# Minibinder mutations at the C-terminal site of a jacalin-type lectin

A leucine at the very end of the target chain was the most distinctive residue of this site, capping a short tail beside a cluster of aromatic side chains. The target was a jacalin-type lectin domain-containing protein from Sordariales, and the binder was an 82-residue helical minibinder. All structures and binding outcomes here were computed, and none was measured.

Target sequence: MRFSPTLLLLSLTTLATAAIWPQSFWASTHQIGGSGGTPFTLVAEYGTYVQRIRFCWNDNYLRGIRLTYRNGVQVVTGREEGSCNSYTLNEAKTELIRSMTLWGDGKGSKAGRVKFVTSLGVTYDVGKKDTNGQESFQMDVGSGVLLGFIGRSGLDIDKLSPVFLRSGL

Starting binder: SKEELIKKISEEFDKALDEVAKEVLKTKDKDEILPESDSTEEIFEKYKKELDPETAAELDKIKLEIILKKHDEIMKALEAQQ

Co-folded model of the target and the binder:
């Protein structure tokens, strides 16, 4: 029953508290890291997507993530401590993410490194510098539209996957 | 012309997404994971390799607009089925 008078009032209330993109619209996810921390979901509200990405890290693993969505909302998980770098996707040039690889920390306990390449040929590559032989995964970037990240965090980023909007519907 | 080429590519992409949307609407109300259509990205990749950077960027903008519009159409149609 979608349009009863009661459901209409609930629908108006639901529209005021926007929901995130449904999982059925997500490209496949693959979480890398360990079992520490607590679950987080930093996925955009339906209708918007990530414009700016900031990771912070130390020599051993990722520490924190800040995202800015195109509607101006900012969200953070972990701690913004250590070395940090930000990248703003160019809206005027429709900059999308072409590829993304994540690595663990080499001990199975945390996310260690993130690298992505954009449709404008820009490379963003941060985190643990020595990742030879570490578990890595080349993520399904779908349409190239980044919706956010899911995983586990606490003082650090314990487990991480990007969430992309799927290219096929 | 450039405008005609962009129009043809956009229509081909839109048509491919319409076929995927039909399949999604058959199964979405069961909370199943949606199938990924490989052909949608291939359409744009087929043409982008041969275009100047400005035209390729315009195709990226059109691709984004179409994808967002189609997801919204599917969401509305599924809500109408409920």

At the start, the binder surrounded that leucine, Leu169, with Leu17 and Val20 from helix 1 and Lys70, His71 and Ile74 from helix 3. Helix 3 also covered the target's Trp21, Phe25 and Tyr46, while a binder loop ran along target Arg166 to Gly168. A script chose the mutations, applying each set to the best design so far, the incumbent.

## Trial 1: D60N/L64A/A80L

Making D60N/L64A/A80L in helix 3 gave a poorer predicted binder than the start. Binder Asp60 and Leu64 had both rested against target Thr94, whereas Ala80 had no lasting contact. The variant could not be placed reliably on the target, so its contacts were unknown. Removing a charge and shortening a leucine may have weakened that patch, but no mutation could be singled out. The starting design remained the incumbent.

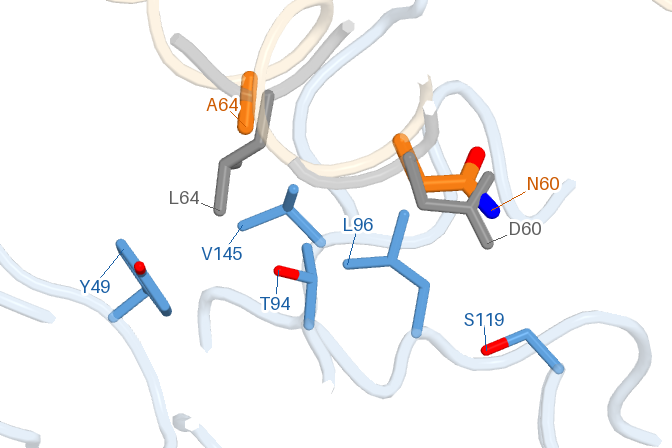
L64A and D60N, laid onto the earlier pose near target Tyr49, Thr94 and Leu96, with old side chains gray, new ones orange and target residues blue. Throughout, dashed lines are the polar contacts of just the one model drawn; the text counts only contacts that most of the models share.

## Trial 2: V20N/S37D/L78W

With V20N/S37D/L78W, the design was far more likely to bind, by the model, and became the incumbent. In binder helix 3, Leu78 had made no consistent contact, but the larger Trp78 reached target Phe25. In helix 1, Asn20 only grazed target Gly168 and Leu169, against which valine had packed. Binder loop position 37 stayed at the fringe of the tail.

Elsewhere, binder Asp31 gained a hydrogen bond to the backbone of target Gln23, and binder Asp60 met target Leu96. Binder Thr40 moved its hydrogen bond from target Ser167 to Gly168, and binder Glu36 lost its bonds to Ser167. Added aromatic packing was a plausible contributor, though the mutations were never tested apart.

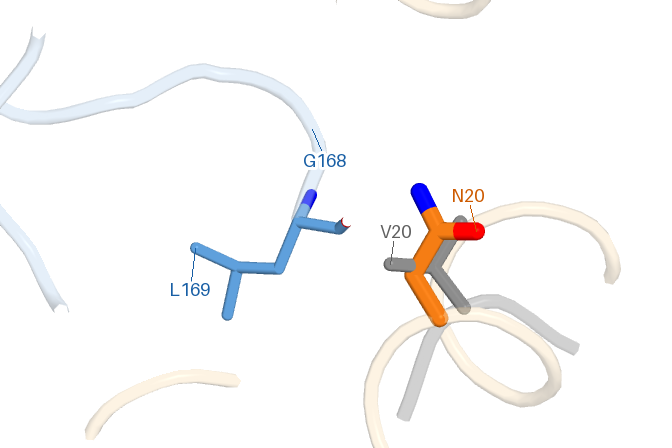
V20N beside target Gly168 and Leu169.

## Trial 3: I67Q

The helix 3 mutation I67Q produced a better predicted binder and was carried forward. Binder Ile67 had lain against target Leu165, whereas Gln67 hydrogen-bonded to the backbone of target Arg166 and Gly168. A loop often leaves backbone groups unpaired, and the glutamine amide probably helped by giving them a partner. Binder Trp78 also picked up target Pro22, while binder Glu41 and Leu68 lost their packing on target Ser167 and Tyr49, respectively.

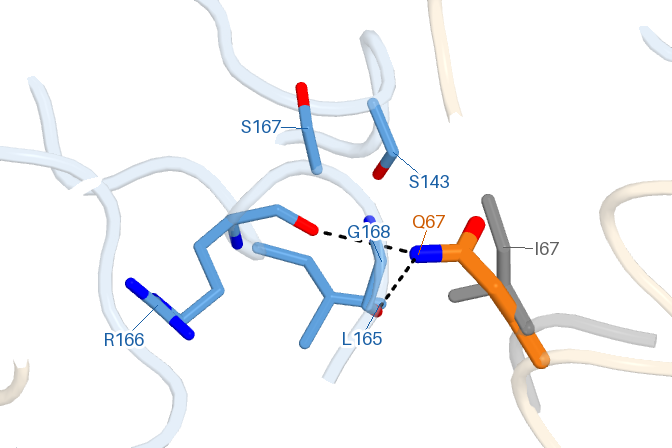
I67Q with target Leu165, Arg166, Ser167 and Gly168.

## Trial 4: P35V/D38S/D60F

Combining P35V/D38S/D60F left the design far less likely to bind, by the model, and the incumbent stood. In the binder loop, the Pro35 backbone had hydrogen-bonded to target Arg166, and Asp38 had brushed target Ser167. On helix 3, Asp60 had packed against target Leu96. No dependable arrangement emerged for the variant. Losing proline could have loosened the loop, or phenylalanine could have crowded its neighbours, but these remained guesses.

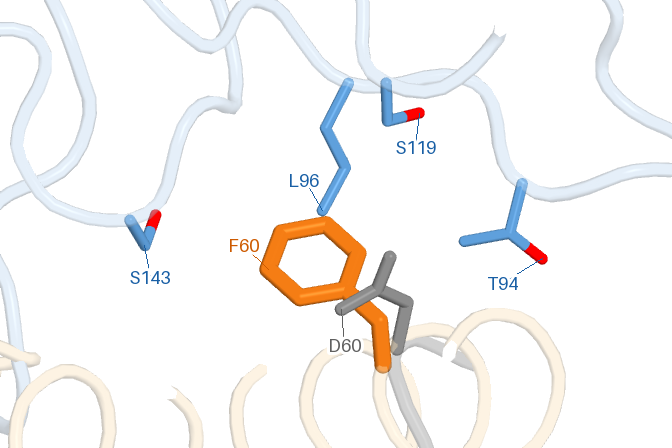
D60F, laid onto the earlier pose, near target Thr94, Leu96, Ser119 and Ser143.

## Trial 5: L64Y

L64Y, in helix 3, made a much poorer predicted binder and was dropped. Binder Leu64 had only skimmed target Tyr49, Thr94 and Val145. The tyrosine hydrogen-bonded to target Tyr49 and packed against Thr94, Leu96 and Val145, which looked like a local gain.

Farther away, however, binder Gln67 lost its bond to the target Arg166 backbone, and binder Lys61 left target Thr94. Binder Asn20 traded packing on target Leu169 for a bond to the Gly168 backbone. The bulkier ring may have shifted the helix at the expense of its fit to the tail.

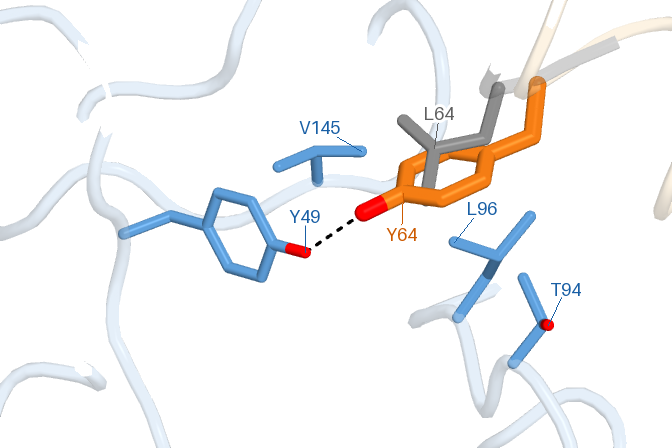
L64Y among target Tyr49, Thr94, Leu96 and Val145.

## Trial 6: L68I

After L68I in helix 3, the design was about as likely to bind as the incumbent, by the model. Binder Leu68 had packed against target Trp21, while isoleucine made only glancing contact with target Trp21, Tyr46 and Tyr49. The position apparently tolerated different branching in a hydrophobic side chain of the same size. Leucine was retained.

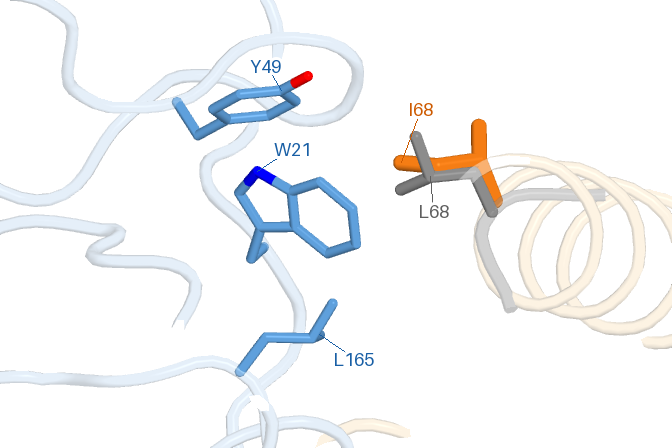
L68I near target Trp21, Tyr49 and Leu165.

## Trial 7: H71D

H71D, also in helix 3, yielded a far poorer predicted binder. Binder His71 had bridged the aromatic cluster and the tail, touching target Trp21, Phe25, Tyr46, Leu165 and Leu169. Of these, aspartate kept only Phe25, although it added a salt bridge to target Arg166. Among other shifts, binder Leu17 came away from target Leu169. A short, charged side chain probably fitted badly in these largely hydrophobic surroundings, even with an ionic partner, and histidine stayed.

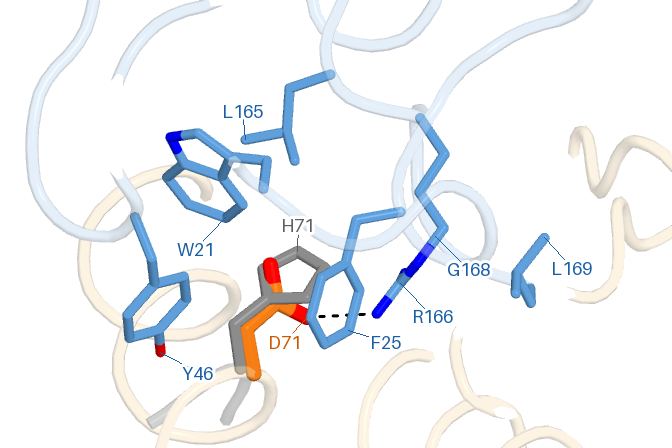
H71D with target Trp21, Phe25, Tyr46, Leu165, Arg166 and Leu169.

## Trial 8: A56Q

Introducing A56Q in helix 3 made the design more likely to bind, by the model, and it became the incumbent. Binder Ala56 had no regular partner on the target, and the longer glutamine just reached target Arg98. Binder Lys48 no longer sat close to that arginine, binder Glu41 regained target Ser167, and binder Thr40 lost its bond to target Gly168. Less repulsion between positive charges may have helped, since the glutamine's faint contact explained little by itself.

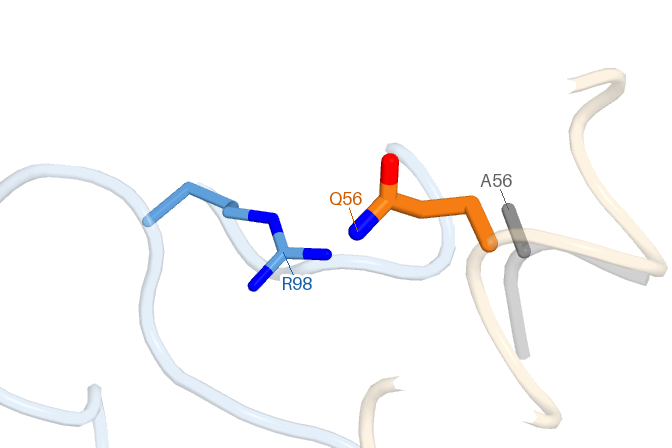
A56Q beside target Arg98.

## Trial 9: N20F

The helix 1 mutation N20F resulted in a much poorer predicted binder and was not kept. In the incumbent, binder Asn20 both packed against target Leu169 and hydrogen-bonded to its backbone. Phenylalanine preserved the packing but could not form the bond, and a new contact between binder Asp37 and target Gly168 did not compensate. The result suggested that the polar backbone at the chain's end suited a compact amide better than a large ring.

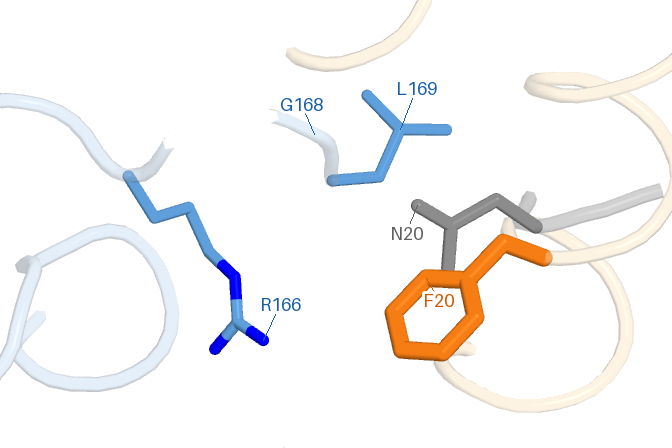
N20F near target Arg166, Gly168 and Leu169.

## Trial 10: L17M

With L17M in helix 1, the design was less likely to bind, by the model, so leucine remained. Binder Leu17 had rested on target Leu169, and methionine touched both that residue and Gly168. The contacts did not account for the decline. One possibility was that flexible methionine cost more to hold in place than branched leucine.

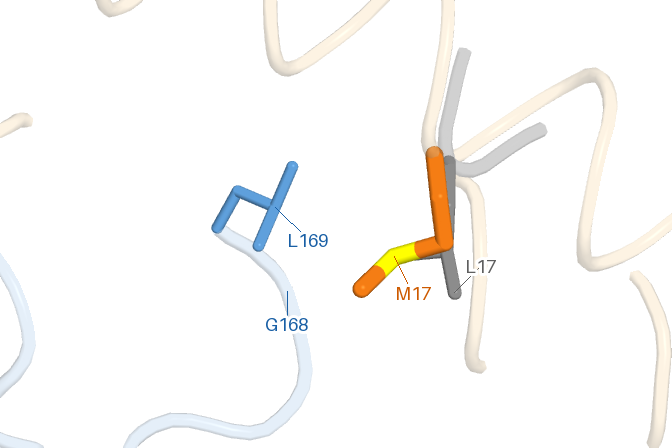
L17M beside target Gly168 and Leu169.

## Trial 11: L17R/D37N/H71K

L17R/D37N/H71K, spanning helix 1, the loop and helix 3, gave a far poorer predicted binder and was discarded. Binder Arg17 lost leucine's contact with target Leu169, and binder Asn37 lost the main-chain hydrogen bond that aspartate had made to target Ser167.

Binder Lys71 still packed against target Phe25, Leu165 and Leu169 and bonded to the Arg166 and Leu169 backbone, but it gave up Trp21. Meanwhile, binder Gln67 lost its bonds to the tail. Lysine may have competed with glutamine for that backbone, though its share of the damage could not be separated from the others.

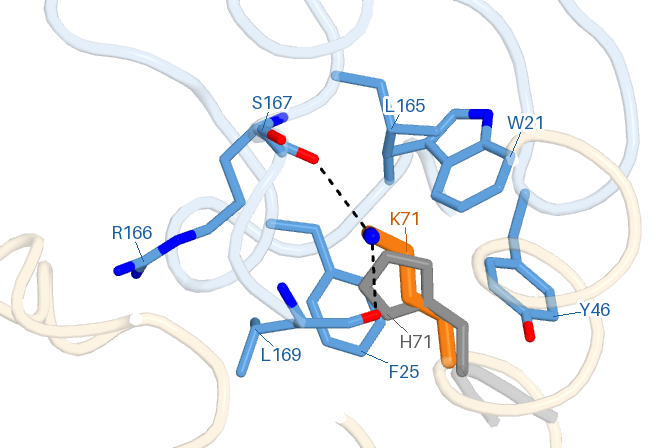
H71K among target Trp21, Phe25, Leu165, Arg166 and Leu169.

## Trial 12: E36Q

The loop mutation E36Q left the design less likely to bind, by the model. Binder Glu36 had packed against target Arg166 while lying near the like-charged target Asp140. Glutamine hydrogen-bonded to Asp140 but lost the arginine contact, and binder Thr40 regained its bond to target Gly168. Attraction to Arg166 may have outweighed the apparent repulsion, making the negative charge useful overall. Glutamate was kept.

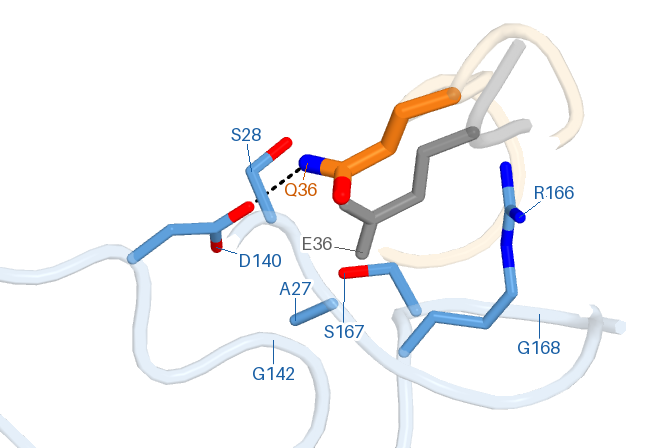
E36Q near target Ala27, Ser28, Asp140 and Arg166.

## Trial 13: H71M

H71M in helix 3 was a poorer predicted binder than the incumbent and was set aside. Methionine preserved histidine's contacts with target Phe25, Leu165 and Leu169 but missed Trp21, and binder Lys70 slipped off target Leu169. Every replacement tried at binder position 71 lost Trp21, which suggested that the histidine ring mattered for reaching it. Methionine's lack of charge may explain why it cost less than aspartate had.

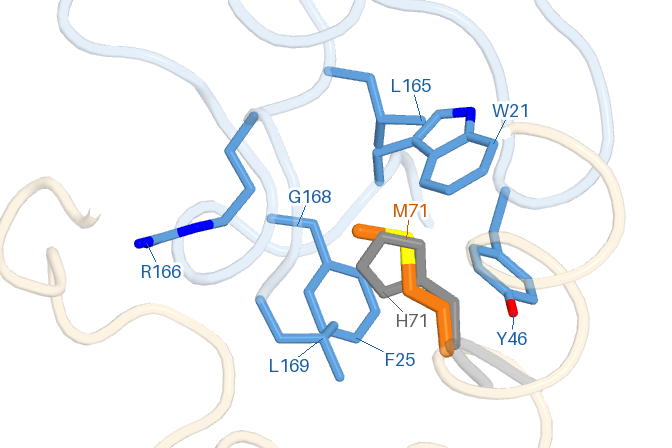
H71M with target Trp21, Phe25, Leu165 and Leu169.

## Trial 14: K30N

K30N, in the loop, made the design less likely to bind, by the model, and lysine was retained. The backbone of binder residue 30 hydrogen-bonded to target Ser24 in both designs, and asparagine added packing on target Pro22. Binder Ile33 and Leu64 also gained contacts, with target Ser24 and Thr94, respectively. These gains did not explain the outcome, although the return of binder Lys48 to the vicinity of target Arg98 may have offset them.

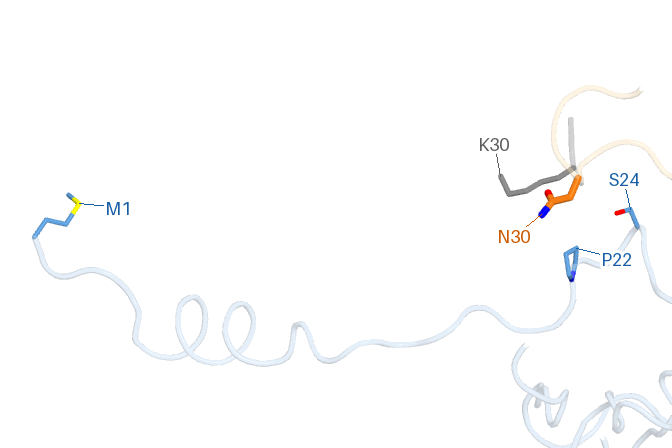
K30N beside target Met1, Pro22 and Ser24.

## Trial 15: D72I

Placing D72I in helix 3 produced a poorer predicted binder, leaving the incumbent unchanged. Binder Asp72 had hydrogen-bonded to target Tyr46 through both its backbone and its side chain. Isoleucine kept the backbone bond and replaced the other with packing. The tyrosine hydroxyl was probably better served by a polar acceptor than by extra hydrocarbon.

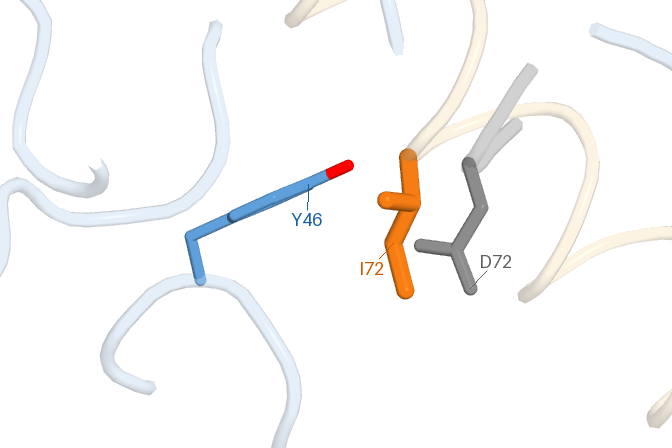
D72I beside target Tyr46.

## The resulting design: V20N/S37D/A56Q/I67Q/L78W

The best design overall was the incumbent from trial 8, carrying V20N/S37D/A56Q/I67Q/L78W. It was a far better predicted binder than the start, and its interface was modelled with confidence.

Final binder: SKEELIKKISEEFDKALDENAKEVLKTKDKDEILPEDDSTEEIFEKYKKELDPETQAELDKIKLEIQLKKHDEIMKAWEAQQ

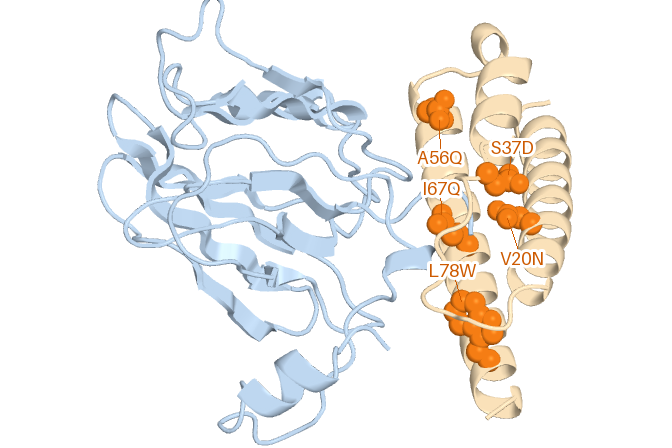
The whole final complex, with the target pale blue, the binder pale orange and side chains that differ from the start as orange spheres.

## What the target wanted from a binder

The predictions favored hydrophobic cover for the side chains of the target's tail and polar partners for its backbone. Binder Leu17, Val24, Lys70 and Ile74 enclosed target Leu169, while the amides of binder Asn20 and Gln67 bonded to the tail's main chain. Glutamine at 67 helped as a single mutation. Asparagine at 20 arrived with others, but far outperformed phenylalanine.

Over the aromatic cluster, the model preferred histidine at binder position 71, linking target Trp21 and Phe25 to the tail. It accepted leucine or isoleucine at binder position 68 and favored aspartate at 72 for target Tyr46. Binder Met75 and Trp78 completed the cover of target Phe25, although neither was tested alone. At the edges, the predictions favored binder Glu36 beside target Arg166, Gln56 near target Arg98, and Lys30 in the loop. Binder Asp60 formed a salt bridge with target Arg98, and both combinations that replaced it lacked a reliable pose.

The predictions argued against large rings at binder positions 20 and 64, methionine at 17, charged replacements at 71, and removal of the acids at 36 and 72. Several poorer predicted binders gained new contacts, so an added contact was a weak guide unless the existing hold on the tail and the aromatic cluster was checked too.